Shaping an antibody Fv against a plasmid stabilization system protein

Our target is a plasmid stabilization system protein from Planctomycetota: MDYKLIWSPDALTDIEAIGDYISRDSAFYAESTVLKIYESPQSLVNFPKQGRVIPEIGNQNIRELFVFQYRIIYEIKCDEIHILTVIHGKRLLERDQI

Here is the starting Fv, numbered sequentially along its heavy (H:) and light (L:) chains, while target residues take no prefix: VH: QVQLQESGPGLVKPSETLSLTCSVSGASKHDPNLIWIRQPAGKGLEWIGRFLVINLIKYNPSLRSRVTMSVDTSKNQFSLKLTSVTAADTAVYYCARYVYDEDEGELSDYWGQGTLVTVSS VL: DIQMTQSPATLSASVGDRVSITCRASQSIKDNIAWYQQKPGKAPKLLIYKASDLQSGVPSRFSGSGSGSEFTLTISSLQPDDFAIYYCQQFSPTGDTFGQGTKVEIK

The predicted pose of the binder on its target:
Amino acid sequence: MDYKLIWSPDALTDIEAIGDYISRDSAFYAESTVLKIYESPQSLVNFPKQGRVIPEIGNQNIRELFVFQYRIIYEIKCDEIHILTVIHGKRLLERDQI
Amino acid sequence: QVQLQESGPGLVKPSETLSLTCSVSGASKHDPNLIWIRQPAGKGLEWIGRFLVINLIKYNPSLRSRVTMSVDTSKNQFSLKLTSVTAADTAVYYCARYVYDEDEGELSDYWGQGTLVTVSS
Amino acid sequence: DIQMTQSPATLSASVGDRVSITCRASQSIKDNIAWYQQKPGKAPKLLIYKASDLQSGVPSRFSGSGSGSEFTLTISSLQPDDFAIYYCQQFSPTGDTFGQGTKVEIK
């Protein structure tokens, strides 16, 4: 099955904020990091269940990938994969972010 | 070899919309990295806008109300539109790309040759 | 918005001279600065990034120094190919602004 990858506005805002934070220290590393975060979920179009089910949510369709210290939170909806938010790995996921 | 090429009409009438395309070859169609820069004759360089990723663009605040940037990923083509142009928008327009290799700690830059756009009645 | 103030605007020098060009940022940018060379009718060419890292293929007579808000591009022994306009560029969350440029011309 060919899935379609969809980035939510909130998730795009999250990676912009991550890039802005890193860029105060290293602009070129920030750009590379943002790109790696943006590209890494592309594998989900072939392997939608690759990410770990998030234990605190308990929904088989809401999963996470780790890239560096960040959690990419996504949802499998029919033939679509929705990137919901990107948060720091030590940060608790809040229900209003999904 | 990564190559960038600007294209578009060289002459635009005042109050109309300037439209340019940057075609990228020798690079992934999934790499969204591109910046538009302009240079009026005998003057310095001015950034216009930069893609962070395909759907996330930072615009120069002085141009934000008039500028729109977009990408056609299937053609690896990046577009710039600037509305309501005046003679002050006459410049050479460049597209550029920076590629940072974090393993080597190296930055590479790629520029188009530039295209002159003249705003004249 | 971070301004880059570049000086001098024009620098007259002879082959073999040591020349220096400065850029001052209106706020600290750490080492998030690049230097470019531009010749007439050509696109800019990257020389230095991260304040002091030399781009591959750029002659070792080019060097960069500084951190925070004050930066210098130095050409240790000016060559005929070095007569050009030089720009600094900062990279920040608010934008990618350039200095005004320094024309290095033959005395």

Nothing has been assayed, so every structure and binding effect is a model's prediction.

We begin with H:L52K, H:L56K, H:Y100I and H:L107R. H:Leu52 grazes Glu16 and Val34, H:Leu56 rests on Glu16, and H:Tyr100 and H:Leu107 lie against Phe28. The predicted effect on binding is strongly unfavorable. No reliable pose emerges, so we can only suspect that replacing leucines with charges, and removing a ring, spoils the packing.

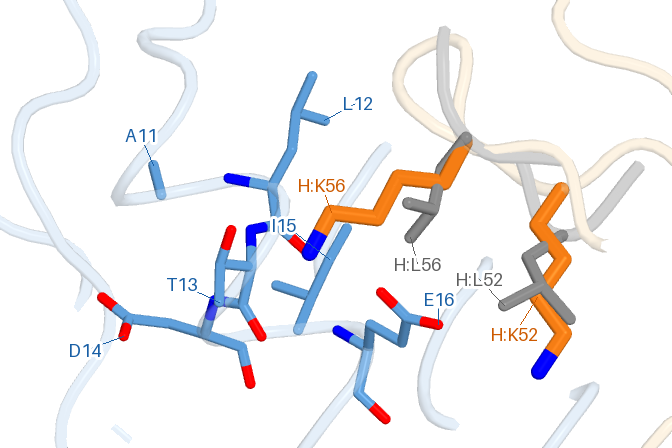
H:L56K and H:L52K are overlaid on the earlier pose near Ile15 and Glu16, with old side chains gray, new ones orange and target residues blue. Only one of the repeated predictions is pictured each time, with dashes for its possible hydrogen bonds; some don't hold up in repeat predictions, and the text doesn't count them.

Next come H:N55G, H:L107Q and L:Y49R. H:Asn55 brushes Leu12 and Tyr38, H:Leu107 meets Phe28, and L:Tyr49 has no steady partner. This candidate is predicted to underperform the incumbent, our best design so far. The glycine loses contact, while glutamine and arginine both meet Phe28, whose ring probably prefers less polar neighbors.

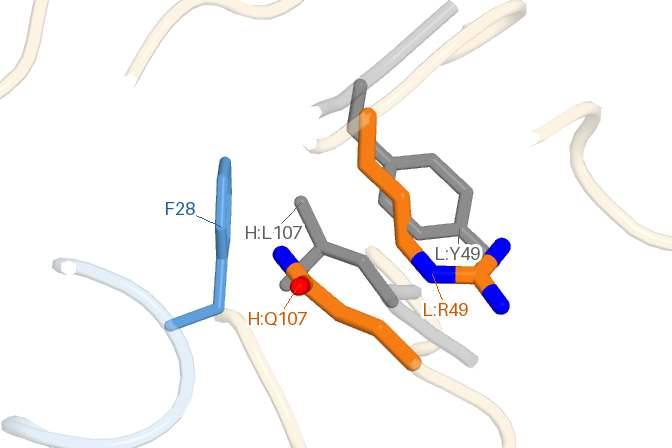
H:L107Q and L:Y49R appear beside Phe28.

Now take H:N33R, H:L56R, H:Y100F and H:L107I. H:Asn33 hydrogen-bonds to Glu31, H:Leu56 touches Glu16, and the other two touch Phe28. Predicted affinity is essentially unchanged. H:Arg33 lies against Glu31 and Leu35, while H:Arg56 pairs with Glu16, touches Leu12 and hydrogen-bonds to Thr13 and the Pro9 backbone. Phe28 keeps both partners. Perhaps the cost of stripping water from the arginines cancels their gains.

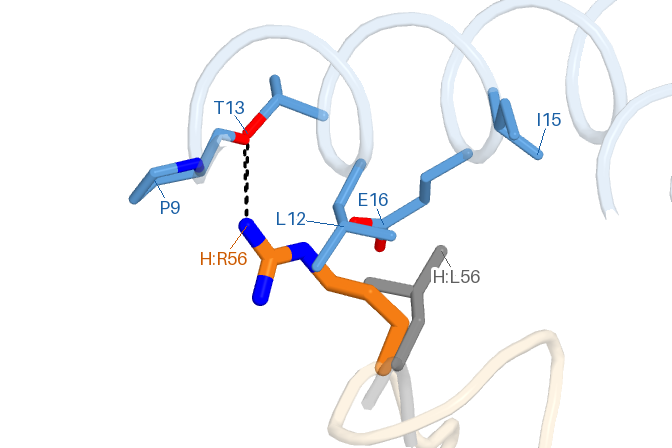
H:L56R is shown with Pro9, Leu12, Thr13 and Glu16.

Consider H:Y98V with L:K30Y. H:Tyr98 skims Glu31, and L:Lys30 forms a salt bridge with Asp25. We expect the target to be bound worse than by the incumbent. The valine still skims Glu31, and the tyrosine leans on Arg24 and Asp25. A flexible cation may suit this spot better, though either swap could be responsible.

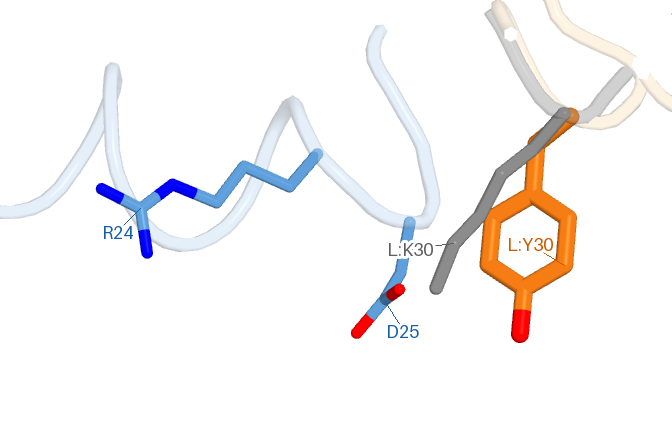
L:K30Y appears with Arg24 and Asp25.

The next candidate carries H:L56Y, H:Y100F, L:F91K and L:P93S. H:Leu56 touches Glu16, H:Tyr100 touches Phe28, L:Phe91 covers Ala27 and Phe28, and L:Pro93 meets Asp20. The target is predicted to find this a looser partner. H:Tyr56 hydrogen-bonds to Asp20 and L:Lys91 pairs with Glu31, but the lysine gives up Ala27, H:Phe100 shifts to Tyr29 and Ser32, and L:Ser93 only grazes Ser23. The polar gains apparently cannot repay the lost packing.

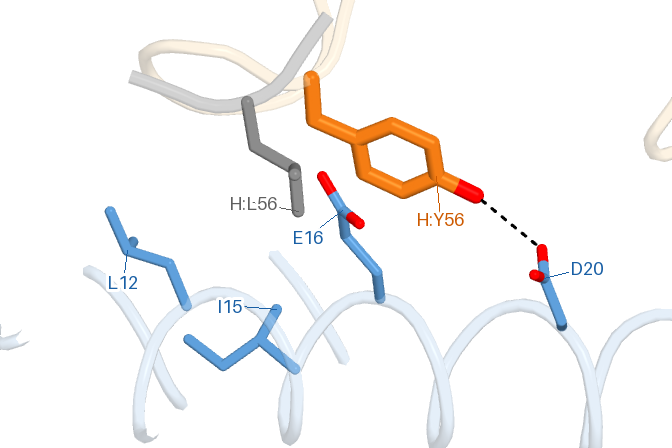
H:L56Y is drawn with Glu16 and Asp20.

What about H:L52Y with L:S92Y? H:Leu52 lightly contacts Glu16 and Val34, as L:Ser92 does Ser23. The computed effect is strongly unfavorable for binding. There is no dependable pose to explain it, but one or both sites may lack room for a ring.

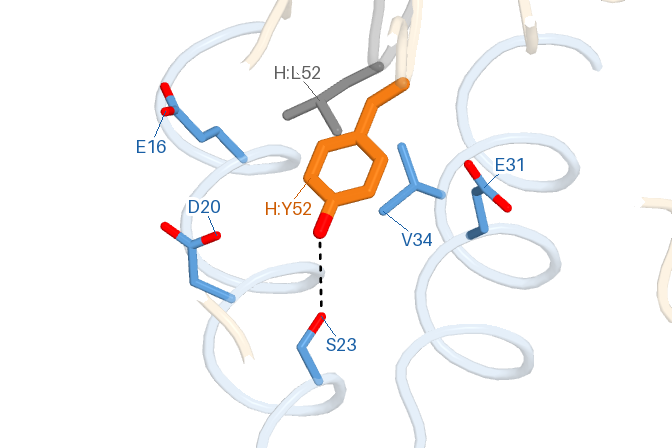
H:L52Y is shown among Glu16, Asp20, Glu31 and Val34.

We turn to H:Y98M and H:E102A. H:Tyr98 skims Glu31, while H:Glu102 touches Tyr29 and hydrogen-bonds to Ser32. This binder is predicted to outperform the incumbent, so both swaps stay. Methionine scarcely reaches Glu31, alanine keeps Tyr29, and L:Tyr49 settles against Phe28. Shedding a negative charge near an acidic surface may help, but the contacts offer no clear explanation.

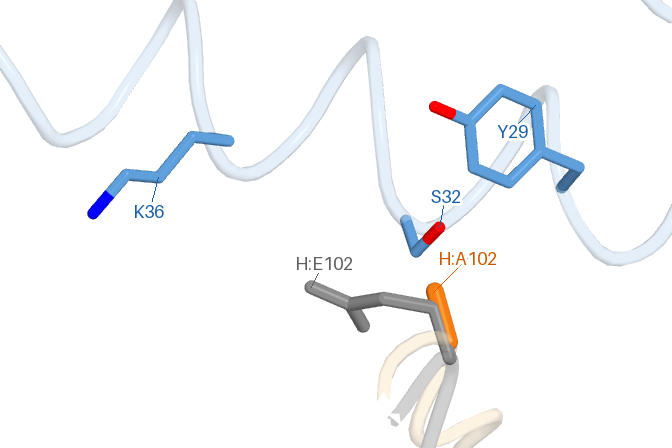
H:E102A appears with Tyr29, Ser32 and Lys36.

On that background come H:N33S, H:V53S, H:A102G and H:L107Q. H:Asn33 bonds to Glu31, H:Val53 sits against Ile15 and Tyr38, H:Ala102 meets Tyr29, and H:Leu107 meets Phe28. Predicted affinity is sharply reduced. The binder cannot be placed with confidence, plausibly because several nonpolar contacts are weakened together.

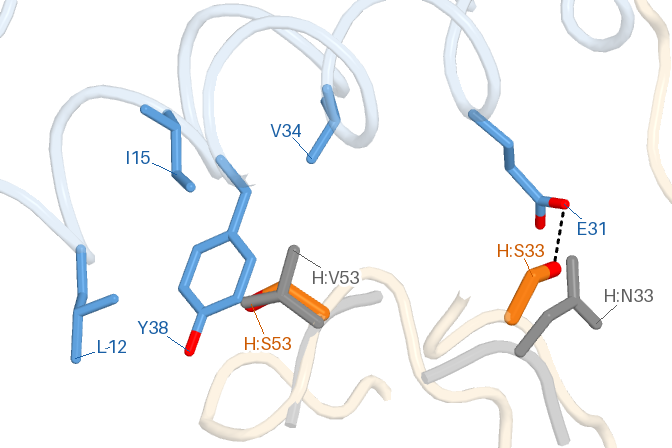
H:V53S and H:N33S are drawn with Ile15, Glu31 and Tyr38.

Now we have H:I54P, H:Y100F and L:N32D. H:Ile54 brushes Tyr38, H:Tyr100 covers Phe28 and Tyr29, and L:Asn32 hydrogen-bonds to the backbone of Ser23 and Ala27. The target should be bound about as well, by prediction, so the incumbent stays. Proline rests on Tyr38, phenylalanine adds Ser32, and aspartate keeps only the Ala27 hydrogen bond. L:Lys30 also loses its salt bridge, so gains and losses may balance.

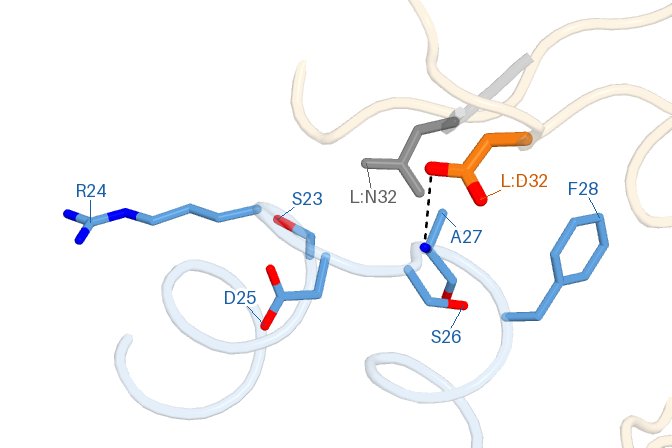
L:N32D is shown beside the stretch from Ser23 to Phe28.

Next are H:V53I, H:K58Y and L:P93L. H:Val53 touches Ile15 and Tyr38, H:Lys58 pairs with Asp20, and L:Pro93 rests on that same aspartate. The target is predicted to find this a tighter partner, and it becomes the incumbent. Isoleucine adds Val34, leucine reaches Ala30 and Glu31, and tyrosine just grazes Glu16. Larger aliphatic side chains probably fit the helical surface more fully, though no swap is tested alone.

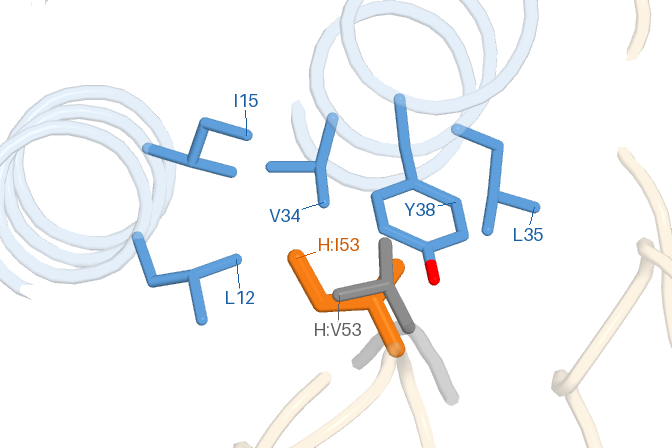
H:V53I appears with Ile15, Val34 and Tyr38.

Take L:D31N with L:Y49L. L:Asp31 brushes Phe28, and the framework residue L:Tyr49 lies against it. The modelled effect is unfavorable for binding. Both replacements keep those contacts, but hydrogen bonds from H:Ala102 to Ser32 and from L:Asn32 to Asp25 disappear, suggesting a shift in how the binder sits.

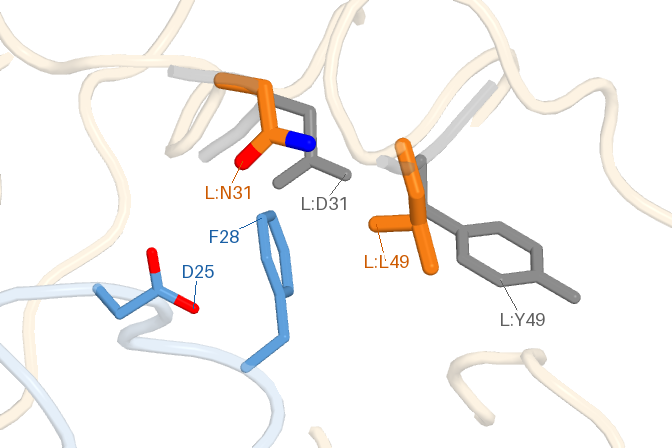
L:Y49L and L:D31N are drawn with Asp25 and Phe28.

Another candidate combines H:V99R, H:Y100F, L:N32D and L:T94R. H:Val99 skims Glu31, H:Tyr100 covers Phe28 and Tyr29, L:Asn32 bonds to the backbone of Asp25 and Ala27, and L:Thr94 has no stable contact. It is predicted to outperform the incumbent, and all four swaps carry forward. H:Arg99 lies along Leu35 and pairs with Glu39, while L:Arg94 bridges Glu16 and Asp20. Phenylalanine preserves the tyrosine's contacts, and aspartate holds Ser26 and Ala27. Those two swaps appeared in a neutral candidate earlier, so the arginines, matching acidic side chains, are the likelier cause.

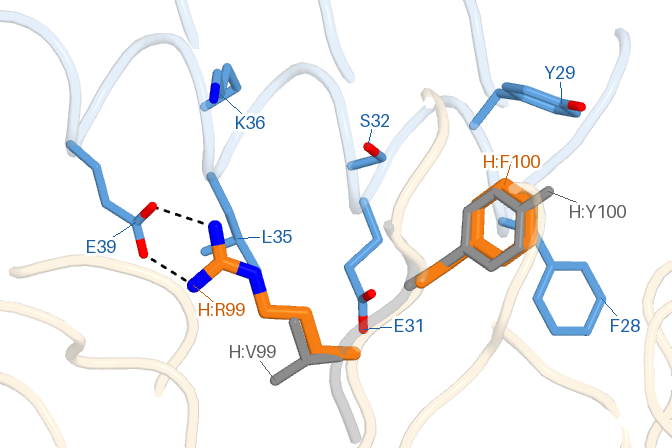
H:Y100F and H:V99R are shown with Phe28, Tyr29, Leu35 and Glu39.

Now consider H:I54L, H:F100I and L:R94Y. H:Ile54 touches Leu12 and Tyr38, H:Phe100 covers Phe28 and Tyr29, and L:Arg94 pairs with Glu16 and Asp20. Computed affinity is reduced. Leucine lets go of Leu12, isoleucine loses Tyr29 and the backbone hydrogen bonds to Glu31 and Ser32, and tyrosine offers only a hydrogen bond to Asp20. Both the missing phenyl ring and the missing charge probably matter.

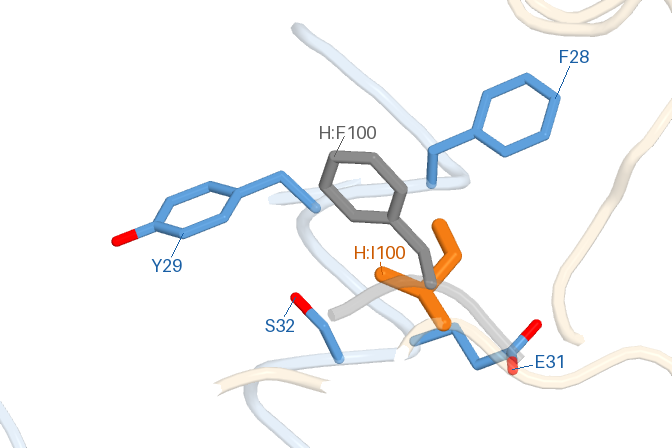
H:F100I appears with Phe28, Tyr29, Glu31 and Ser32.

We move to H:D103E and L:K30R. H:Asp103 grazes Phe68, while L:Lys30 touches Asp25 and bonds to the Ser23 backbone. We expect the target to be bound about as well as by the incumbent, which remains. Glutamate finds no steady partner, and arginine adds hydrogen bonds to the backbone of Arg24 and Asp25, perhaps merely replacing bonds to water.

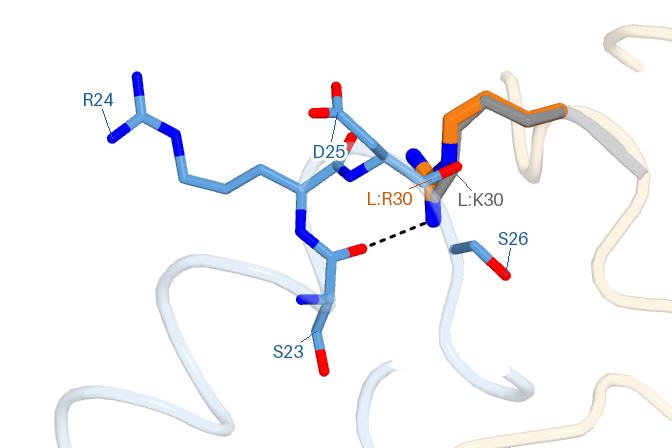
L:K30R is drawn with Ser23, Arg24 and Asp25.

Then come L:K30Y, L:F91A and L:R94S. L:Lys30 contacts Ser23 and Asp25, L:Phe91 covers Ala27, Phe28 and Glu31, and L:Arg94 bridges Glu16 and Asp20. The target is predicted to find this a looser partner. Tyrosine only brushes Arg24 and Asp25, alanine retains just Phe28, and serine holds nothing steadily. Lost packing and lost charge pairing likely share the blame.

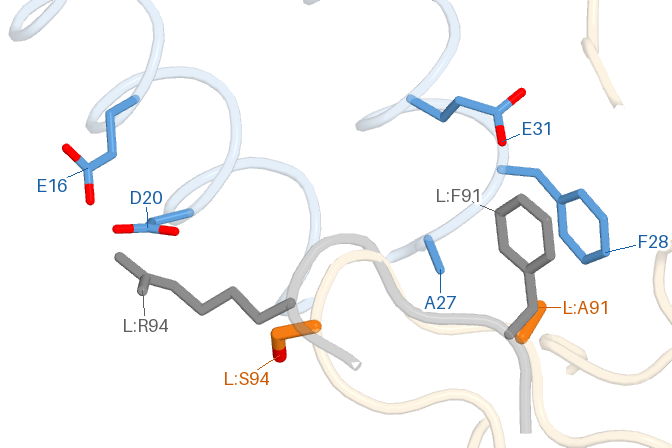
L:F91A and L:R94S are shown with Glu16, Asp20, Ala27, Phe28 and Glu31.

The best design overall therefore carries H:V53I, H:K58Y, H:Y98M, H:V99R, H:Y100F, H:E102A, L:N32D, L:P93L and L:T94R. It has a confidently modelled interface and is predicted to bind far better than the start: VH: QVQLQESGPGLVKPSETLSLTCSVSGASKHDPNLIWIRQPAGKGLEWIGRFLIINLIYYNPSLRSRVTMSVDTSKNQFSLKLTSVTAADTAVYYCARMRFDADEGELSDYWGQGTLVTVSS VL: DIQMTQSPATLSASVGDRVSITCRASQSIKDDIAWYQQKPGKAPKLLIYKASDLQSGVPSRFSGSGSGSEFTLTISSLQPDDFAIYYCQQFSLRGDTFGQGTKVEIK

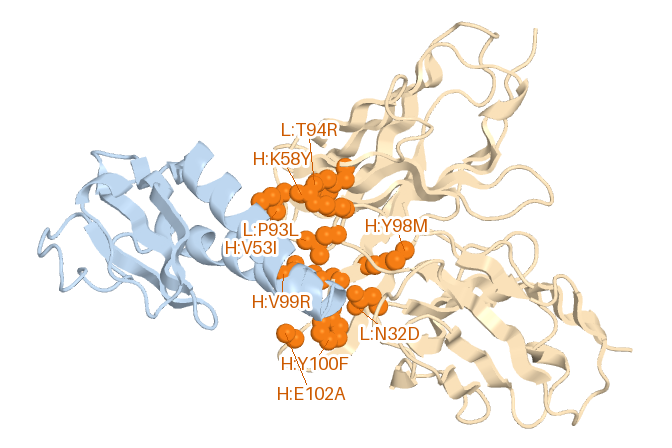
The whole final complex shows the target in pale blue, the binder in pale orange and the changed side chains as orange spheres.

So what does this target want? Because swaps come in groups, each preference is an inference. Around Phe28 and Tyr29, the predictions favor aromatic rings at H:100, L:91 and L:49, an aliphatic side chain at H:107, and alanine at H:102. They favor aliphatic packing from H:Leu52, H:Ile53 and H:Ile54 against Leu12, Ile15, Val34, Leu35 and Tyr38, and from L:Leu93 against Ala30 and Glu31.

They also favor positive charge where it meets an acid: arginine at H:99 for Glu39, arginine at L:94 for Glu16 and Asp20, and lysine or arginine at L:30 beside Asp25. They argue against making the packing positions polar, removing their rings, putting tyrosine at H:52 or L:30, and assuming that extra hydrogen bonds alone will improve a design.